# Designing a minibinder against a Micrococcaceae dihydrofolate reductase

The binder covers a short helix of this dihydrofolate reductase and several nearby loops, a surface where prolines and aromatic rings sit among charged side chains. Every structure and binding outcome here is a computational prediction, and none comes from an assay.

Target sequence: MSAAGSPDGRELASQIGMVWAQTSQGVIGRDGTMPWHVPEDLKHFSALTTGHPVIMGRKTWESFPEKYRPLPGRTNIVVTRQEGWAGTPEAEGAVVVSSLDEALLESQFAPGNAMVWIVGGGEIYRQSMELADVAVVTVIDSDTDGDTYAPELGERWELASSEPDEGWLESKSGTNYRITTWRRTED

Starting binder, 91 residues: MFELSKESLRKVLEEVVKEYPGFEELFEVLYKKLDELGPEEVLKDKSVHQALDIEYLFMPPEIFFKVLEEFAKVNEGFKEYLEMYKEIYEQ

The predicted pose of the binder on its target:
Amino acid sequence: MSAAGSPDGRELASQIGMVWAQTSQGVIGRDGTMPWHVPEDLKHFSALTTGHPVIMGRKTWESFPEKYRPLPGRTNIVVTRQEGWAGTPEAEGAVVVSSLDEALLESQFAPGNAMVWIVGGGEIYRQSMELADVAVVTVIDSDTDGDTYAPELGERWELASSEPDEGWLESKSGTNYRITTWRRTED
Amino acid sequence: MFELSKESLRKVLEEVVKEYPGFEELFEVLYKKLDELGPEEVLKDKSVHQALDIEYLFMPPEIFFKVLEEFAKVNEGFKEYLEMYKEIYEQ
């Protein structure tokens, strides 16, 4: 159910986005953390997602420090098939569903649902590849090793924009980065 | 300007804990890395950066900056962090 309808009575579809940051080699994590220091990307993530529903897997939810769950200003929808998890203290503050399809349906009851953000983890991103309209990917110029890797955008995804157009922005921390926006092509 | 030490961190912890619970993990990282690396290298450590970034990402800005100001009172490196995060936040 949409919070707003079109003038002719048809429901507006939510735009579905995926968002993550990765190194040039595709690393998104090491030991449950982001192995880089680029505060500008953190501000970017917050600006992009605040005011909209966010969809994540249980492990991504659990990776947030307990005191910061749910992410403020965003309806936090957590996908898990683990029975009974919704009734645990760990789930407090989450809207718990059992599938990505249910998460997308549930997001239609949340504030700001014209845009819905997929924020991880890898399995949820993989399921979202055929459904998402846009992927916003920060690329960190770092050679750090990692144990968790970004999904690969398939051949149906094309680069729509890059900030900067060419090259890199330099973080105040000294690390280079860029923010890329990808859109899924129609067949 | 003060060199970072266990004593200066303890003073900051005492002030912060009075008003803002939840920073104990940051202090634990700082104490551990101060022991491991010494005062000149502790604030260059990746785990210290990650701990600060987590607080920046999740903490309400007014609280984060008030806490970081307490650290800055005792250490020039934290003053540099305060300035960096403020510049980013205000852009």

Each variant changes the binder and is compared with the working design, the best one so far.

## Helices 3 and 5 and their neighbouring loops

Introduced into the binder, D53S and F58Y give a predicted affinity that is severely compromised. Binder D53 normally hydrogen-bonds to target H37, while F58 rests against target F64, P65, Y68 and L71. Serine may fall short of the histidine, and a hydroxyl may suit that greasy patch badly, but the variant has no reliable pose to check.

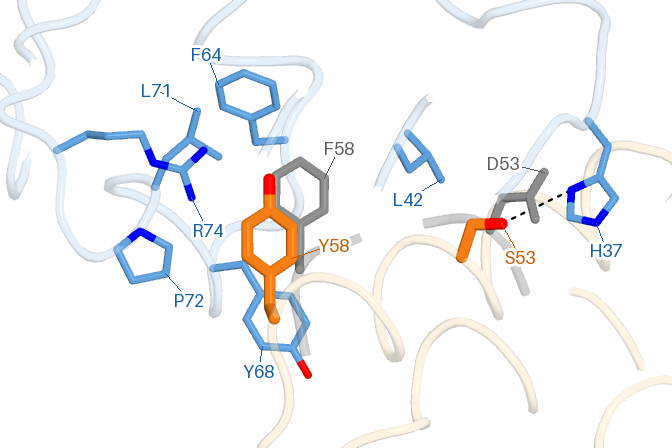
F58Y and D53S near target H37, L42, F64 and Y68, with old side chains in gray, new ones in orange and target residues in blue. Dashes in these pictures mark polar contacts in a single prediction; some don't hold up in repeat predictions, and the text doesn't count them.

After M59D and I88V, the binder is expected to roughly match the working design in affinity. D59 adds a salt bridge to target K67 and a hydrogen bond to Y68, while the smaller V88 stops packing against target K43 but keeps its backbone hydrogen bond there. These effects may cancel, or both may be minor. The starting design stays.

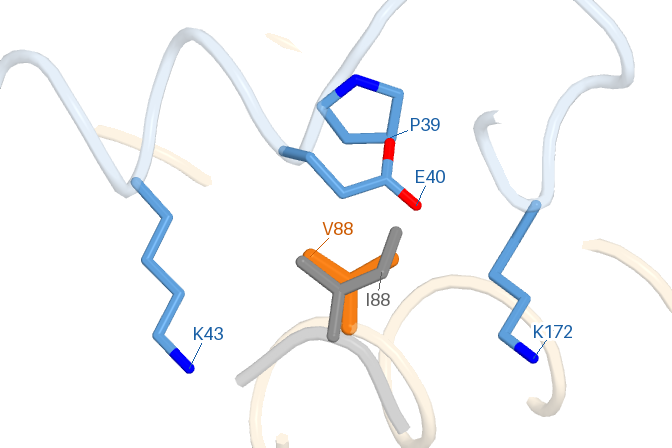
I88V beside target P39, E40, K43 and K172.

Consider G22Y, H49S and M84G, which together are predicted to worsen binding greatly. The original G22 makes a backbone hydrogen bond to target K67, H49 leans on target H37, and M84 covers target P39, K172 and S173. No dependable pose emerges, though lost packing and a glycine within helix 5 are plausible costs.

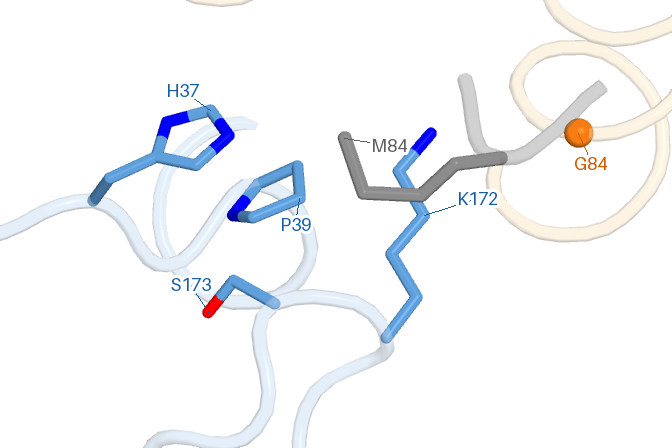
M84G near target H37, P39, K172 and S173.

D53N, M59P and M84A in the binder: likely a far poorer binder than the working design. They remove the charge facing target H37 and the methionines touching target Y68 and P39. With the placement again uncertain, none can be singled out.

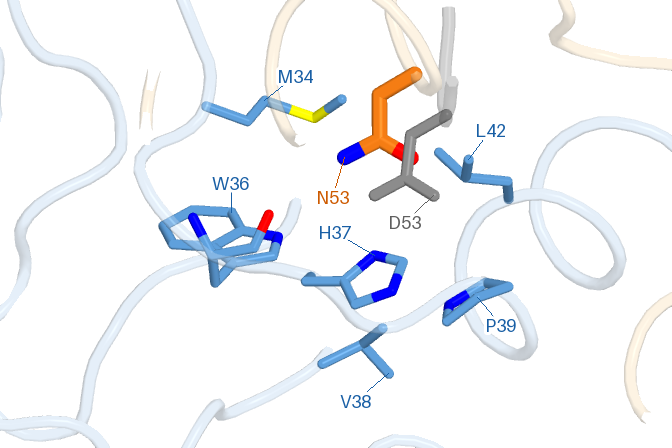
D53N near target H37 and L42, with the variant laid onto the earlier design's pose.

## The start of helix 3 and the target's W36 loop

Introduced together, K46M and H49L improve the predicted affinity. Binder K46 sits close to the like charge of target R30, whereas M46 packs against target P35, W36 and H37. L49 keeps the histidine's contact with target H37. Trading repulsion for nonpolar packing is a reasonable explanation, and the pair is carried forward.

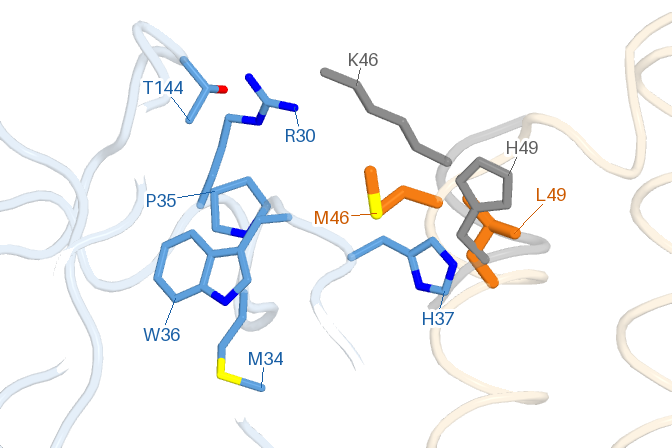
K46M and H49L near target R30, P35, W36 and H37.

After E25Q and M46E, the model shows a loss in affinity. E46 forms a salt bridge with target R30 and still touches P35, but gives up W36 and H37. Binder position 25 only grazes the target either way. This suggests that packing at 46 is worth more than an exposed charge pair.

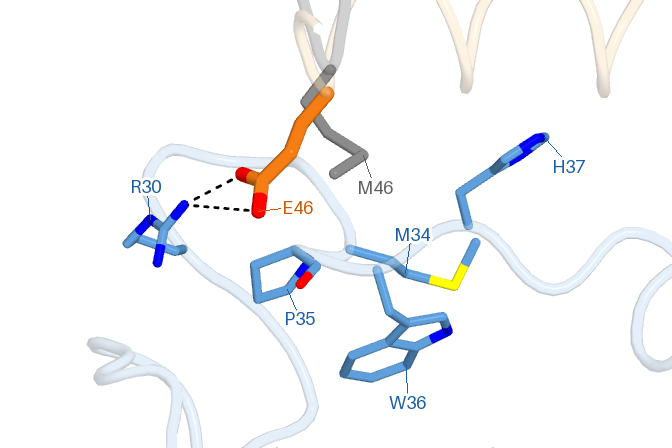
M46E near target R30, P35, W36 and H37.

Consider S5D, Q50N and I88V, which improve modelled binding. Binder Q50 hydrogen-bonds to the backbone of target M34, and the shorter N50 engages the backbones of both M34 and W36. Position 5 has no lasting target contact, and V88 keeps the contacts isoleucine has in this design. N50 looks the likeliest contributor, although it is not tested alone. All three join the working design.

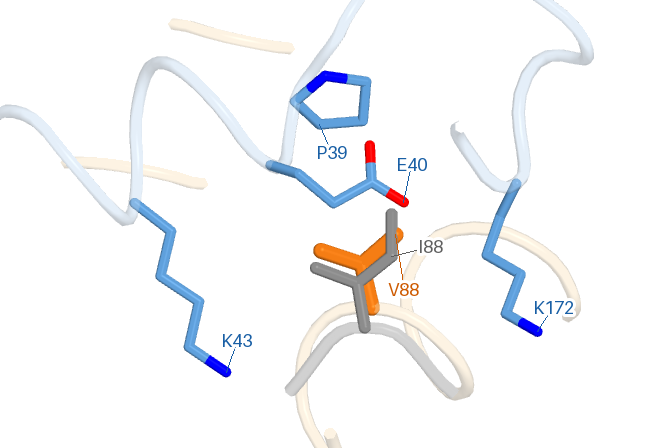
I88V against target P39, E40, K43 and K172.

## Around target K67 and Y68

E25S and E55Y in the binder: likely a much weaker binder than the working design. Binder E55 forms a salt bridge with target K67 and a hydrogen bond with Y68, while tyrosine keeps only the packing on Y68. S25 loses a faint contact with target P65, and binder G22 lets go of K67. The missing polar bonds probably matter most.

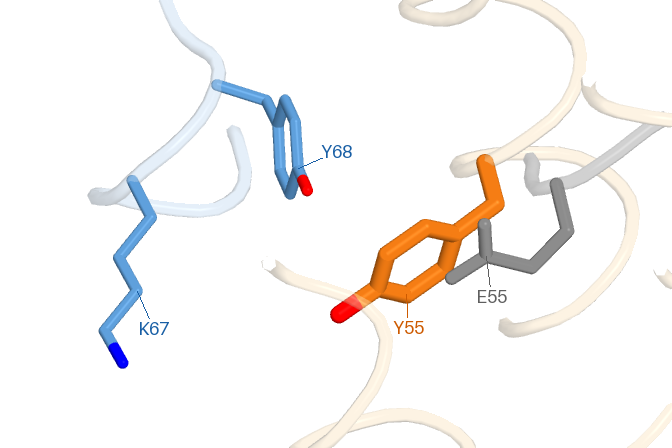
E55Y beside target K67 and Y68.

Introduced into the binder, I54L and E87D leave the computed affinity about the same. L54 still touches target P65 but no longer Y68, and D87 lies against target K172 as glutamate does. These conservative changes seem tolerated, but neither is kept.

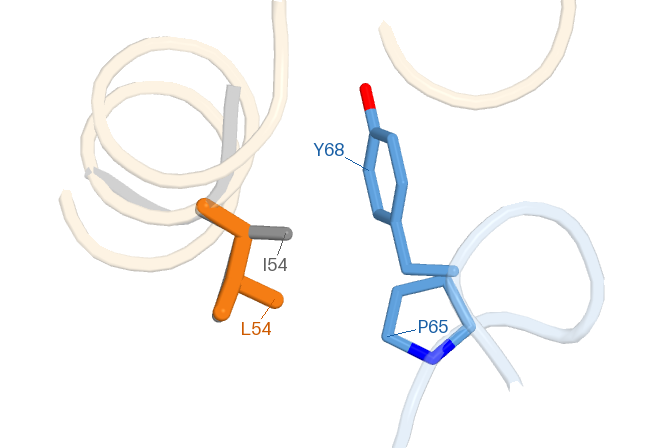
I54L beside target P65 and Y68.

After E25Q and E55K, the binder is predicted to suffer a large loss in affinity. Q25 has no steady contact, and K55 packs on target Y68 without the former hydrogen bond or the salt bridge to K67. Binder G22 again loses its bond to K67. A positive charge where an acid paired with lysine is the likely problem.

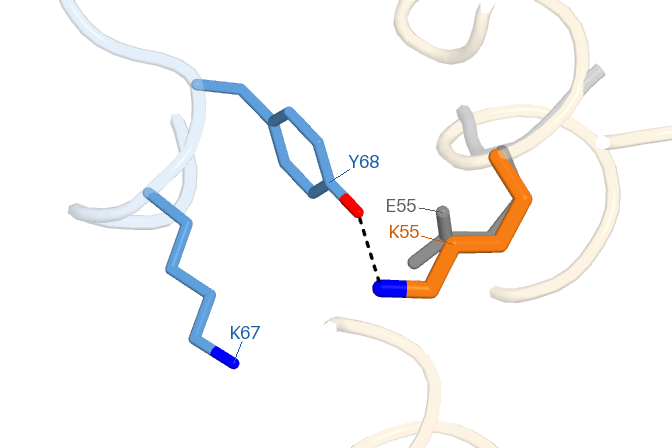
E55K beside target K67 and Y68.

## Around target H37 and P39

Consider Y56F and Y81K, which are predicted to improve binding. F56 keeps tyrosine's contact with target P39 and also packs against K43. Binder Y81 has no stable target contact, but K81 hydrogen-bonds to target H37. Either new interaction could outweigh the backbone hydrogen bond lost between binder Y89 and target K43. Both changes are carried forward.

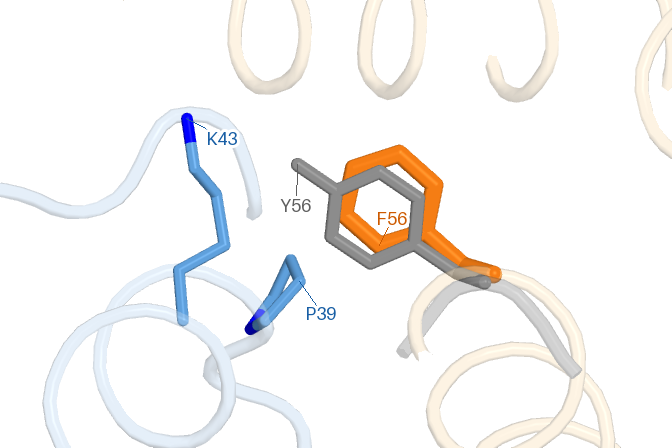
Y56F beside target P39 and K43.

E55D, F56Y and V88W in the binder: likely far poorer than the working design. They shorten the acid that reaches target K67 and Y68, restore the hydroxyl near P39, and put a bulky ring where valine meets target P39, E40 and K172. Poor reach or crowding could be responsible, but the model cannot place this variant convincingly.

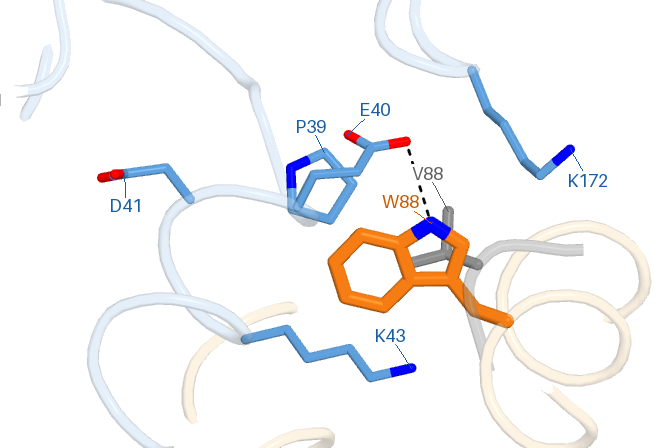
V88W near target P39, E40, K43 and K172.

Introduced together, E25R and D53E sharply compromise the predicted affinity. In the working design, binder E25 now forms a salt bridge with target K67, which R25 exchanges for contact with P65. E53 keeps the hydrogen bond to target H37 and adds one to the V38 backbone, while binder F56 loses contact with target K43. Charge reversal or a longer acid shifting the helix could explain the drop, which the added bond does not prevent.

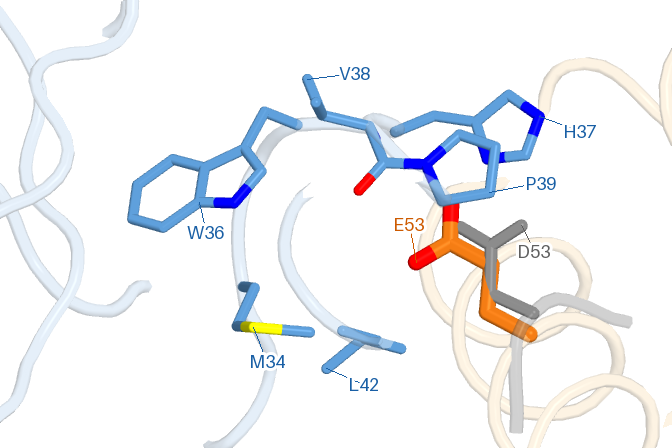
D53E near target H37, V38, P39 and L42.

## The flanks of the interface and helix 3

After L49H and E87Q, the binder is expected to lose affinity. H49 touches target H37 just as leucine does. Q87 stays against target K172 but cannot form the salt bridge E87 makes in this design, and binder F56 again loses target K43. The lost charge pair may contribute, though a preference for leucine at 49 is also possible.

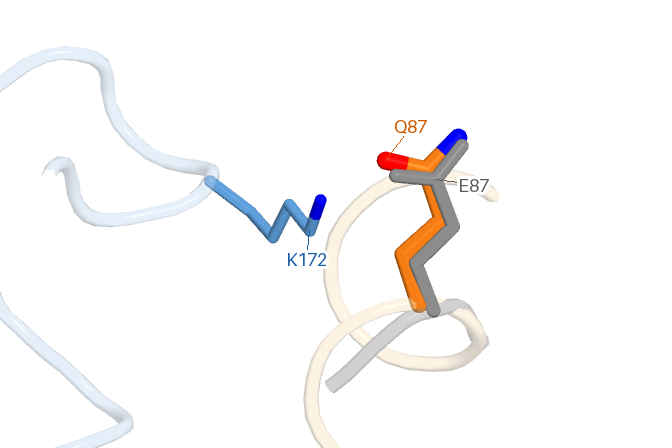
E87Q beside target K172.

Consider N50Y, E55W and E87R, which worsen computed binding. Y50 packs on target T33 and M34 in place of asparagine's backbone hydrogen bonds. W55 merely brushes target Y68, without glutamate's polar bonds, and R87 brings a like charge to target K172. Each seems unfavorable, and the contacts do not explain why the drop is milder than in the other variants at 55.

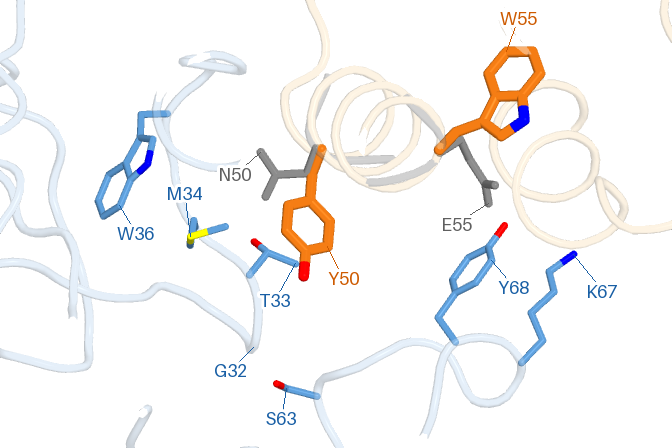
N50Y and E55W near target T33, M34, W36, K67 and Y68.

E25D, I54P and F56W in the binder: likely a far weaker binder than the working design. They shorten an acid paired with target K67, remove the isoleucine against target P65 and Y68, and enlarge the ring against P39 and K43. Proline may well disrupt helix 3, but there is no trustworthy pose to confirm it.

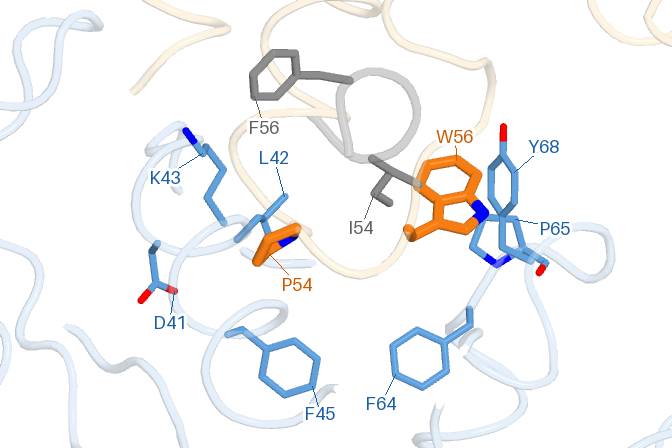
F56W and I54P near target K43, P65 and Y68, with the variant laid onto the earlier design's pose.

## What this target wants

The best design carries S5D, K46M, H49L, Q50N, Y56F, Y81K and I88V. It is predicted to bind far better than the start, with a confidently modelled interface.

Final binder: MFELDKESLRKVLEEVVKEYPGFEELFEVLYKKLDELGPEEVLKDMSVLNALDIEFLFMPPEIFFKVLEEFAKVNEGFKEKLEMYKEVYEQ

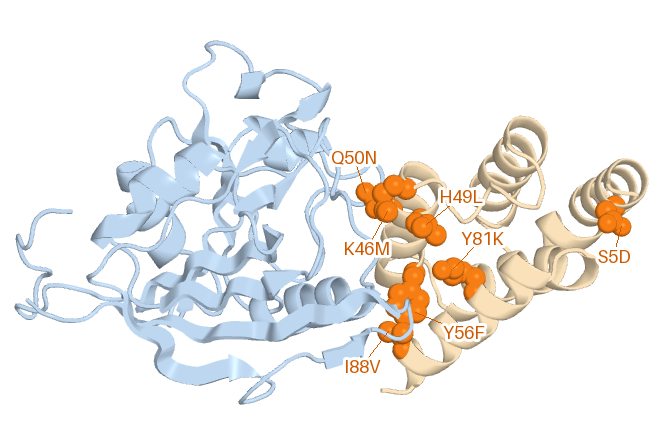
The whole final complex, with the target in pale blue, the binder in pale orange and side chains that differ from the start as orange spheres.

Binder helices 3 and 5 carry the interface, though changes made in groups leave individual contributions uncertain. The predictions favor nonpolar side chains along helix 3: M46 and L49 on the target's P35–H37 stretch, F56 and L57 on its short helix, and isoleucine or leucine at 54 with F58 on its P65–P72 loop. On helix 5, M84, Y85 and a valine or isoleucine at 88 cover target P39.

They also favor well-placed polar groups: binder N50 for the target's M34 and W36 backbones, D53 and K81 for target H37, E55 and E25 for target K67, and an acid at 87 for target K172. Every variant replacing D53 or E55 fares worse. The predictions argue against positive charges facing target R30, K67 or K172, shrinking M84, putting proline in helix 3, and trading polar bonds for bulky rings.